Mutations in a minibinder designed against a Veillonella sensory transduction regulator

The target was a bacterial sensory transduction regulator from Veillonella, possibly a single domain of it.

Target sequence: MNKKAEKFDQFLEAGNITNWFVKEEHQDDANSVVYRGHFDVAAQQLPLFVVLDDTVFNLMRLIVTTGAVPEDKREAVVEYLNELNGQFKIFKYYLGAQDHVVYMDISVPSAEDSFNPELLVRLLAEVLEPHLEEFYPNILKKVLGTEVDPTEKVN

Starting binder sequence: SRRKSKFKLLLAILKLEDVKDADEEEKEEALESFKNTFYKVYDALDEDDEEIKKDLKEVKKYVEKVGAENVSEDLIEKMKKILKKIAKRIR

Predicted structure:
């Protein structure tokens, strides 16, 4: 039994929000449990995954684009993601090698006995939300390729 | 159109626990932090569901009257119950 997932289930039940996620248990060596939900930004609902397993790492993954980045836009997108990765301490952006979709990961270390679902919520509400409000539109402009000035600084 | 922030609603609920757990010196700051988060939720969710609007207005009435000197565990639990009712209705 994944003890972090037990804590997360209790947290969701206590908050009356079990319907915010679809839970999936995996038969793997780390006893992974994946909670699939969404994150609202800029009139979009981005898929959000919370991955809890027997390791000391807890993953929150966001799918940033709705499909593959067009081939002729991939270089500009990767360059911009690298700029974001260099600017911020906790966000890991990347273009998927197989599907060419943009992902963003937040990896939160905690051991089983120190795992705290509240920290994940505080990160989502206080750190991720304002970050995406400012930078998500810029990522979309790079994917579309028609409205982004390459010399314009993105904060 | 305005996008709702469901995680900010959950943050407001967590901040009510912070108010309950705060000592006398920290209670005013904890309460102000909760109020600020609540008002962001109130502004983001006020156009959706009539029942949600009604429940948000009820919590707003408590928020307008409460200070560090009169906040009680009963009042905190009452506000938490209403906010969790709202949380169940949004997805």
């Amino acid at each position: 039994m994944n003890k972090k997932a037990e804590k997360f289930d209790q947290f969701l039940e206590a908050g009356n929000i079990t319907n915010w996620f679809v839970k999936e248990e995996h038969q793997d060596d780390a006893n992974s449990v994946v909670y699939r939900g969404h994150f609202d930004v800029a009139a979009q609902q981005l898929p959000l995954f919370v991955v809890l397993d027997d390791t000391v790492f807890n993953l929150m993954r966001l799918i940033v684009t709705t499909g593959a980045v067009p081939e002729d836009k991939r270089e500009a997108v990767v360059e911009y993601l690298n700029e974001l990765n260099g600017q911020f301490k906790i966000f890991k952006y990347y273009l998927g090698a197989q599907d060419h979709v943009v992902y963003m990961d937040i990896s939160v270390p905690s051991a089983e006995d120190s795992f705290n679902p509240e920290l994940l919520v505080r990160l989502l509400a206080e750190v991720l939300e304002p970050h995406l409000e400012e930078f998500y539109p810029n990522i979309l402009k790079k994917v579309l390729g028609t409205e982004v000035d390459p010399t314009e600084k993105v904060n | 159109s305005r996008r709702k922030s469901k995680f900010k609603l959950l943050l407001a609920i967590l901040k009510l626990e912070d108010v309950k757990d705060a000592d006398e010196e920290e209670k005013e700051e904890a309460l102000e932090s909760f109020k600020n988060t609540f008002y962001k939720v109130y502004d983001a969710l006020d156009e959706d569901d009539e029942e949600i609007k009604k429940d948000l207005k009820e919590v707003k009435k408590y928020v307008e009257k409460v200070g560090a000197e009169n906040v009680s565990e009963d009042l905190i639990e009452k506000m938490k119950k209403i906010l969790k009712k709202i949380a169940k209705r949004i997805r």

The structures and effects described here were computed with a model and, though plausible, have not been verified by experiment.

The first design placed asparagine, isoleucine and glutamate in place of Lys6, Leu11 and Lys15 in the binder's first helix. Predicted binding was much weaker, and the starting design was kept. Asn6 lost the hydrogen bond to target His38, Ile11 shifted from target Ala125 and Glu126 to Val121 and Arg122, and Glu15 gave up the salt bridge to Glu126. Any of these changes could have contributed.

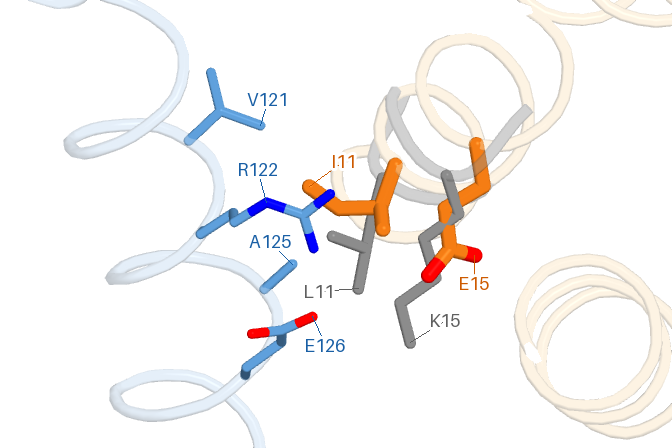
Isoleucine in place of Leu11 and glutamate in place of Lys15 near target Val121, Arg122, Ala125 and Glu126, with old side chains gray, new ones orange and target residues blue. Only one of the repeated predictions is pictured each time, with dashes for its possible hydrogen bonds; the text counts only contacts that most of the models share.

Tyrosine in place of Arg2, histidine in place of Arg3 and glycine in place of Lys88 came next. Predicted affinity rose, and all three were carried forward in the best design so far. Arg2, in the N-terminal loop, had made no lasting contact, whereas Tyr2 lay against target Asp40, Val41, Ala43 and Gln44 and hydrogen-bonded to the backbone of Ala42 and Ala43. The backbones of His3 and Ser1 bonded to target Asp40 and Gln45, and Gly88, in the fourth helix, formed a backbone bond with target Asn16. Anchoring the loop probably helped, although no mutation was tested alone.

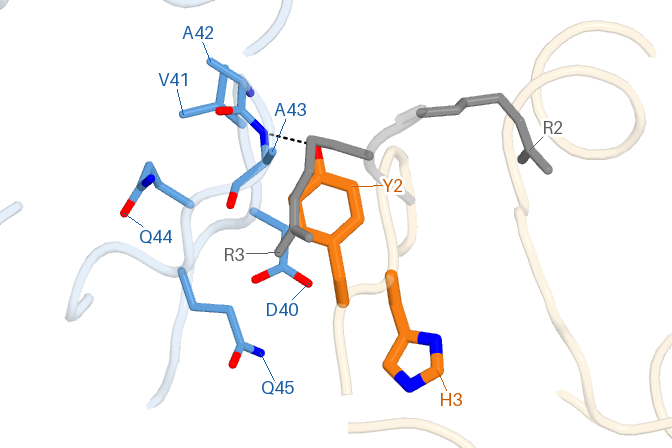
Tyrosine in place of Arg2 and histidine in place of Arg3 beside target Asp40 to Gln45, with the old binder overlaid on the new pose.

With methionine in place of Leu10 and asparagine in place of Gly88, the design scored level with the best so far, which was retained. Met10 kept target Ile17 but exchanged Phe11 and Val121 for Gly15 and Trp20. Asn88 hydrogen-bonded to target Asn16 through its side chain, with no evident net benefit.

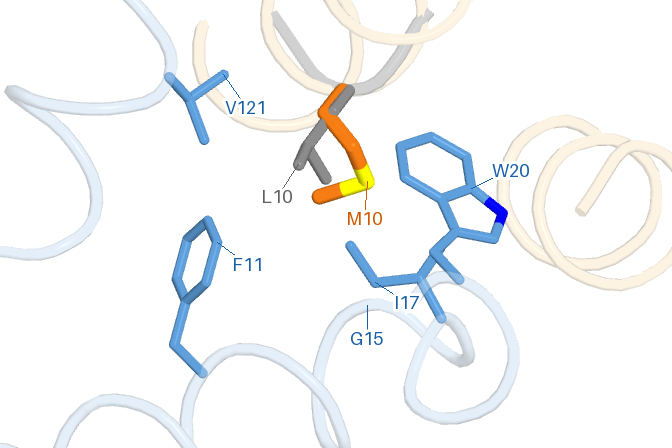
Methionine in place of Leu10 among target Phe11, Gly15, Ile17, Trp20 and Val121.

Another design carried phenylalanine in place of Tyr2, aspartate in place of Leu14 and threonine in place of Ile90. It was far less likely to bind, by the model, and was discarded. Phe2 held none of the tyrosine's contacts, suggesting a role for the hydroxyl. Asp14 gained a salt bridge to target Arg122, but lost the nonpolar contact with Val121 and put a negative charge beside Glu118. Thr90, near the C-terminus, still rested on target Trp20.

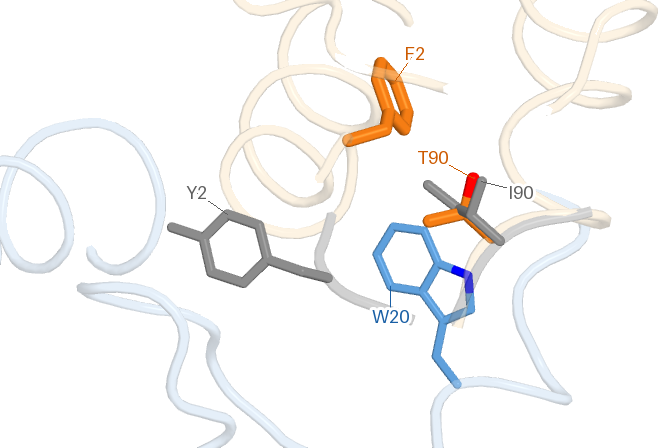
Phenylalanine in place of Tyr2 and threonine in place of Ile90, with target Trp20 drawn and the old binder overlaid on the new pose.

Phenylalanine in place of Leu11, together with alanine in place of Ile90, was predicted to diminish binding, and neither was kept. The binder's Phe11 met target Arg122, Ala125 and Glu126 just as leucine had. The small Ala90 only grazed target Trp20, and the N-terminal loop lost part of its hold, either of which may explain the decline.

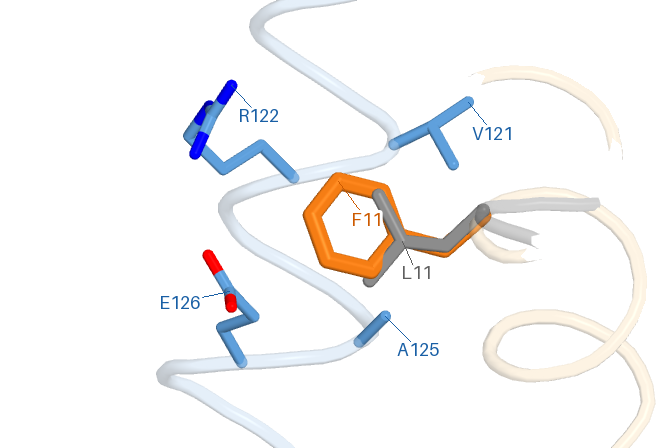
Phenylalanine in place of Leu11 beside target Val121, Arg122, Ala125 and Glu126.

Histidine in place of Lys8 and threonine in place of Lys84 left predicted affinity about the same and were not adopted. In the first helix, His8 preserved the hydrogen bond to the backbone of target Ala125 and replaced the salt bridge to Glu129 with a hydrogen bond. In the fourth, Thr84 lost the bond to target Ala14 but stayed against Gly15 and Asn16. Neither lysine appeared essential.

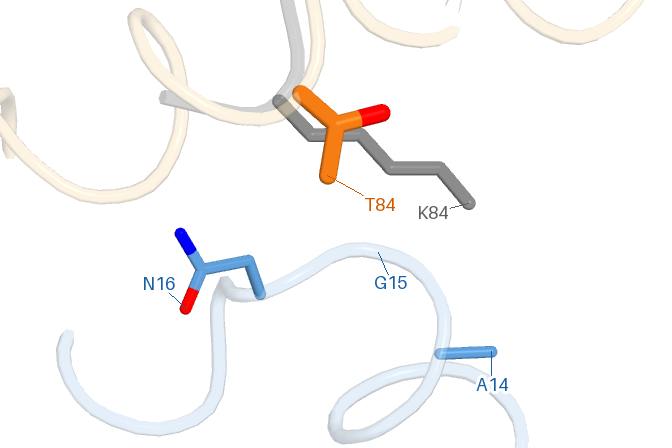
Threonine in place of Lys84 next to target Ala14, Gly15 and Asn16.

When histidine was put in place of Lys6 and glutamate in place of Lys8, predicted affinity fell, and the design was dropped. His6 stayed on target Trp20 but lost the bond to the His38 backbone. Glu8 no longer bonded to target Ala125 and faced Glu129 with a like charge. The position had accepted histidine, so an acid probably suited it poorly.

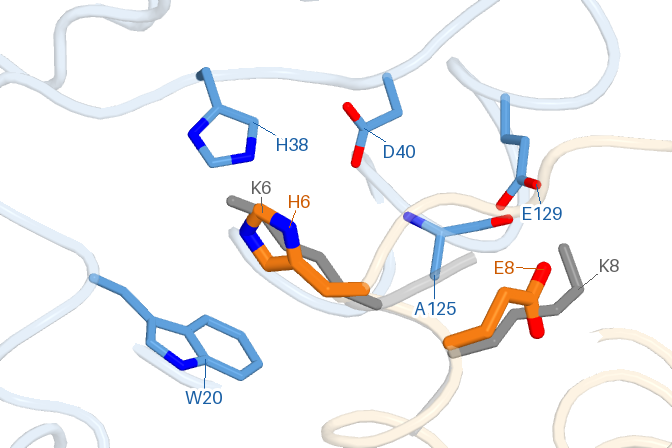
Histidine in place of Lys6 and glutamate in place of Lys8 near target Trp20, His38, Asp40, Ala125 and Glu129.

A further design combined methionine in place of Phe7, glutamate in place of Leu14 and glutamine in place of Arg91. It scored far below the best design so far and was set aside. Phe7, in the first helix, had occupied a hydrophobic pocket formed by target Trp20, Phe21, Phe39, Leu48, Leu124 and Ala125, and Met7 failed to reach Phe21 and Leu48. Glu14, like aspartate earlier, paired with target Arg122 at the price of lying near Glu118. The terminal residue remained marginal, leaving the other two mutations as the likelier causes.

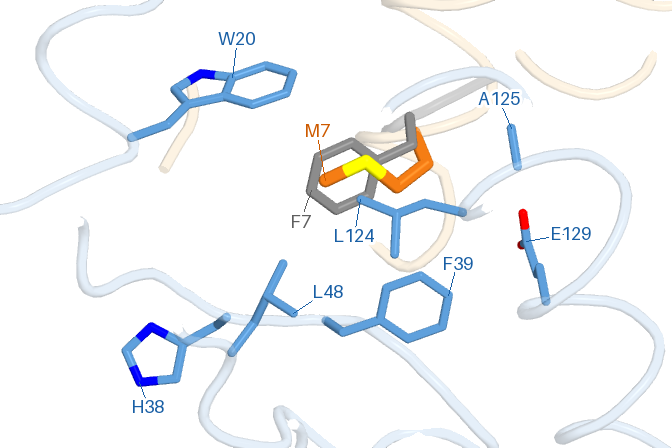
Methionine in place of Phe7 among target Trp20, Phe39, Leu48, Leu124 and Ala125.

Proline in place of Leu10 and isoleucine in place of Leu14 were then introduced. The pair was predicted to boost binding, and both were carried into the new best design so far. Pro10 kept target Ile17 and Val121 and traded Phe11 for Trp20, while Ile14 picked up target Phe11 and retained Glu118 and Val121. The two may have fitted this largely nonpolar surface better together. Proline often disrupts helices, but may have been tolerated here because it lay near the helix's start.

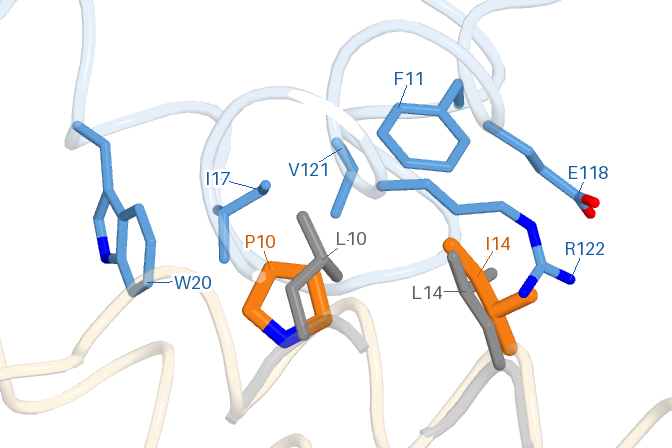
Proline in place of Leu10 and isoleucine in place of Leu14 against target Phe11, Ile17, Trp20, Glu118 and Val121.

Methionine in place of Lys4, leucine in place of Phe7 and leucine in place of Arg91 made predicted binding much weaker and were not retained. Like methionine before it, Leu7 missed target Phe21 and Leu48, consistent with the pocket favoring an aromatic ring. Met4 stayed peripheral, Leu91 gained a contact with target Ile17, and the binder's Tyr2 slipped from target Asp40 and Val41.

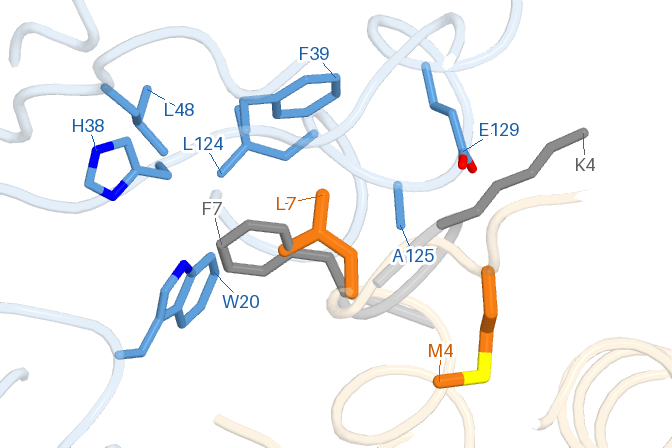
Leucine in place of Phe7 and methionine in place of Lys4, with target Trp20, Phe39, Leu48, Leu124 and Glu129 drawn.

The next design had tyrosine in place of Lys4, isoleucine in place of Leu11 and lysine in place of Arg91. It scored below the best design so far, which stood. Tyr4 added hydrogen bonds to target Glu129 and Glu133, and Lys91 changed little. However, Ile11 again withdrew from target Ala125 and Glu126, and the binder's Asp18 lost its salt bridge to target Arg122. Isoleucine's branching close to the backbone may have disturbed the fit between the helices.

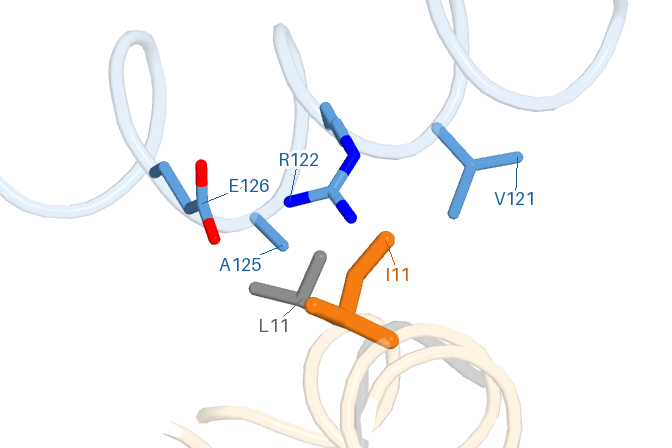
Isoleucine in place of Leu11 beside target Val121, Arg122, Ala125 and Glu126.

With methionine in place of Phe7, glycine in place of Pro10 and tyrosine in place of Lys84, the binder was much less likely to bind, by the model, and was rejected. It could not be placed reliably on the target, so its contacts offered no explanation. Removing both the pocket-filling ring and the side chain that had met target Ile17, Trp20 and Val121 plausibly undermined the hydrophobic center of the interface.

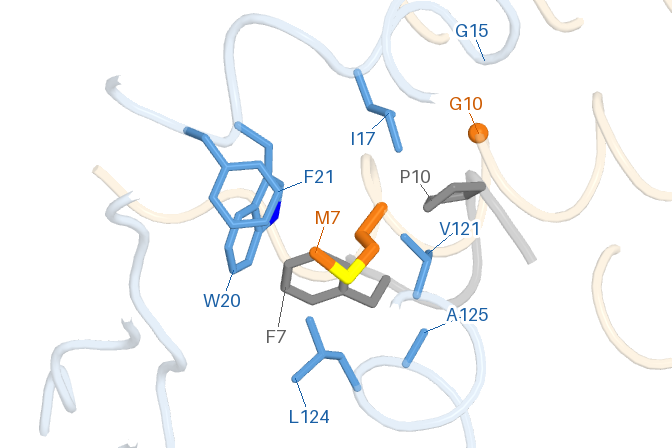
Methionine in place of Phe7 and glycine in place of Pro10, with target Ile17, Trp20, Phe21, Val121 and Leu124 drawn.

Glutamine in place of Tyr2, with tyrosine in place of both Lys6 and Pro10, caused predicted affinity to fall sharply, and none was kept. Gln2 found no stable partner, and the loop's backbone bonds to target Asp40 and Gln45 disappeared. Tyr6 scarcely reached target Trp20. Tyr10 left that tryptophan too, although it gained target Phe11 and a hydrogen bond to the Gly15 backbone.

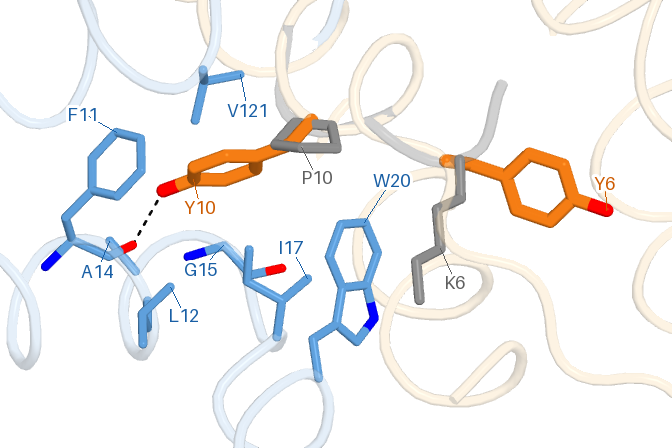
Tyrosine in place of Pro10 and of Lys6 near target Phe11, Gly15, Ile17, Trp20 and Val121.

Arginine in place of Ser5 was combined with tyrosine in place of both Phe7 and Ile90. Predicted binding was essentially unchanged, and the best design so far remained. Tyr7 preserved all of the phenylalanine's pocket contacts and added a hydrogen bond to the backbone of target His38, again pointing to the value of a ring. Arg5 turned the hydrogen bond to target Glu129 into a salt bridge, and Tyr90 lay on target Trp20 but lost its backbone bond to it.

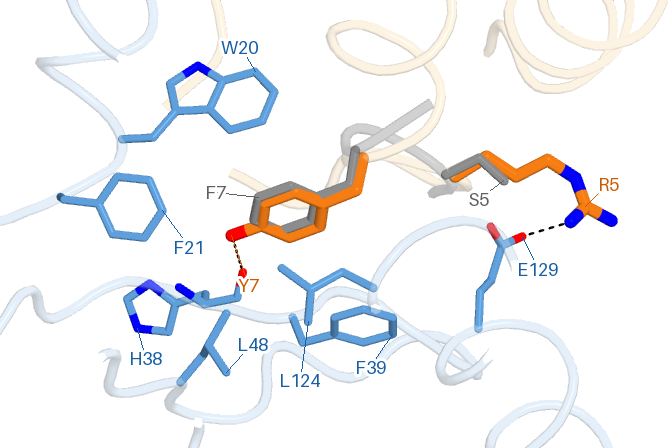
Tyrosine in place of Phe7 and arginine in place of Ser5 among target Trp20, Phe21, His38, Phe39, Leu48 and Glu129.

Glutamine in place of Leu9 and threonine in place of Ala87 were predicted to diminish binding greatly and were discarded. Gln9, in the first helix, only brushed target Trp20, as leucine had. Thr87, in the fourth, kept its backbone bond to Trp20 and added a bond to target Gly15. These local contacts did not account for the drop, although the N-terminal loop lost bonds to target Ala43 and Gln45.

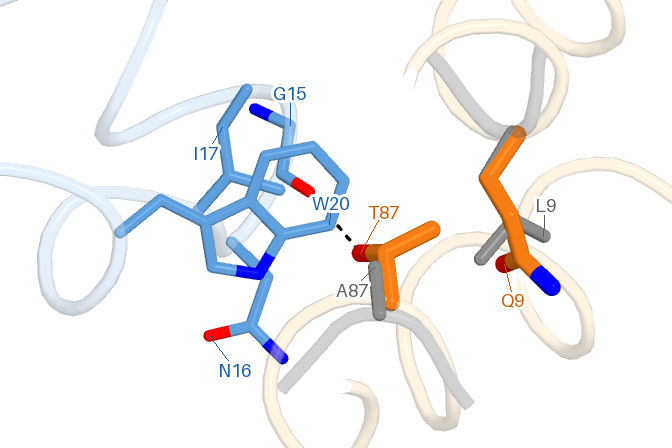
Threonine in place of Ala87 and glutamine in place of Leu9 near target Gly15, Asn16, Ile17 and Trp20.

A design with valine in place of Tyr2, proline in place of Leu9 and arginine in place of Lys84 scored far below the best so far and was dropped. Val2 lost the tyrosine's contacts, and the loop again let go of target Asp40 and Gln45. Pro9 sat clear of the target but may have distorted the helix, since Phe7 lost touch with target Phe21. Arg84 reproduced the lysine's contacts.

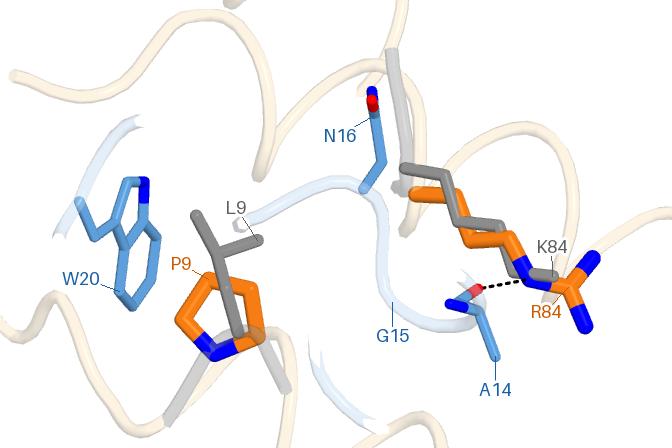
Arginine in place of Lys84 and proline in place of Leu9 near target Ala14, Gly15, Asn16 and Trp20.

Glutamate in place of Asp18 and histidine in place of Arg91 had no appreciable effect on predicted affinity and were not adopted. Glu18, in the first helix, maintained the salt bridge to target Arg122. His91 settled against target Asn19 and Trp20, which arginine had only skimmed, without evident gain.

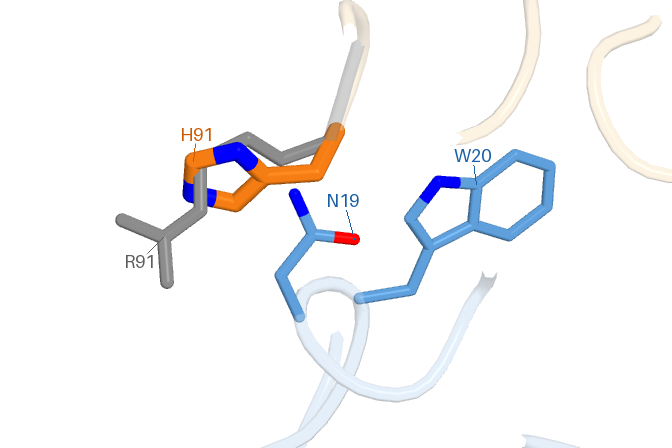
Histidine in place of Arg91 beside target Asn19 and Trp20.

The best design overall carried Tyr2, His3, Pro10, Ile14 and Gly88. It scored far above the starting design, and its interface was predicted with confidence.

Final binder sequence: SYHKSKFKLPLAIIKLEDVKDADEEEKEEALESFKNTFYKVYDALDEDDEEIKKDLKEVKKYVEKVGAENVSEDLIEKMKKILKKIAGRIR

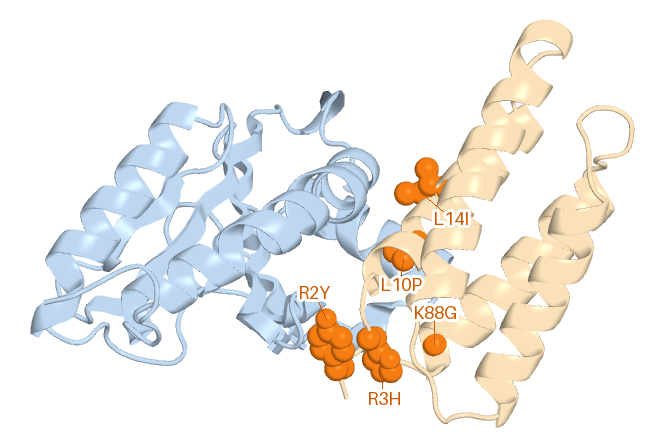
The whole final complex, with the target pale blue, the binder pale orange and side chains that differ from the start shown as orange spheres.

Although mutations were always tested in groups, the predictions favored a consistent pattern. Binder position 7 called for phenylalanine or tyrosine in the pocket lined by target Trp20, Phe21, Phe39 and Leu48, and position 2 for tyrosine against target Asp40 to Gln44. Nonpolar residues suited the patch around target Val121, with proline at binder position 10 and isoleucine at 14 the best pairing and leucine preferred at 11. Around this center, the model favored lysine or histidine at binder position 8 facing target Glu129, lysine at 15 facing Glu126, an acid at 18 facing Arg122, and a large side chain at 90 on Trp20. It disfavored designs with acids at binder positions 8, 14 or 15, beside the target's glutamates, as well as those that removed the ring at 7 or replaced Tyr2, Lys6, Leu9 or Leu11.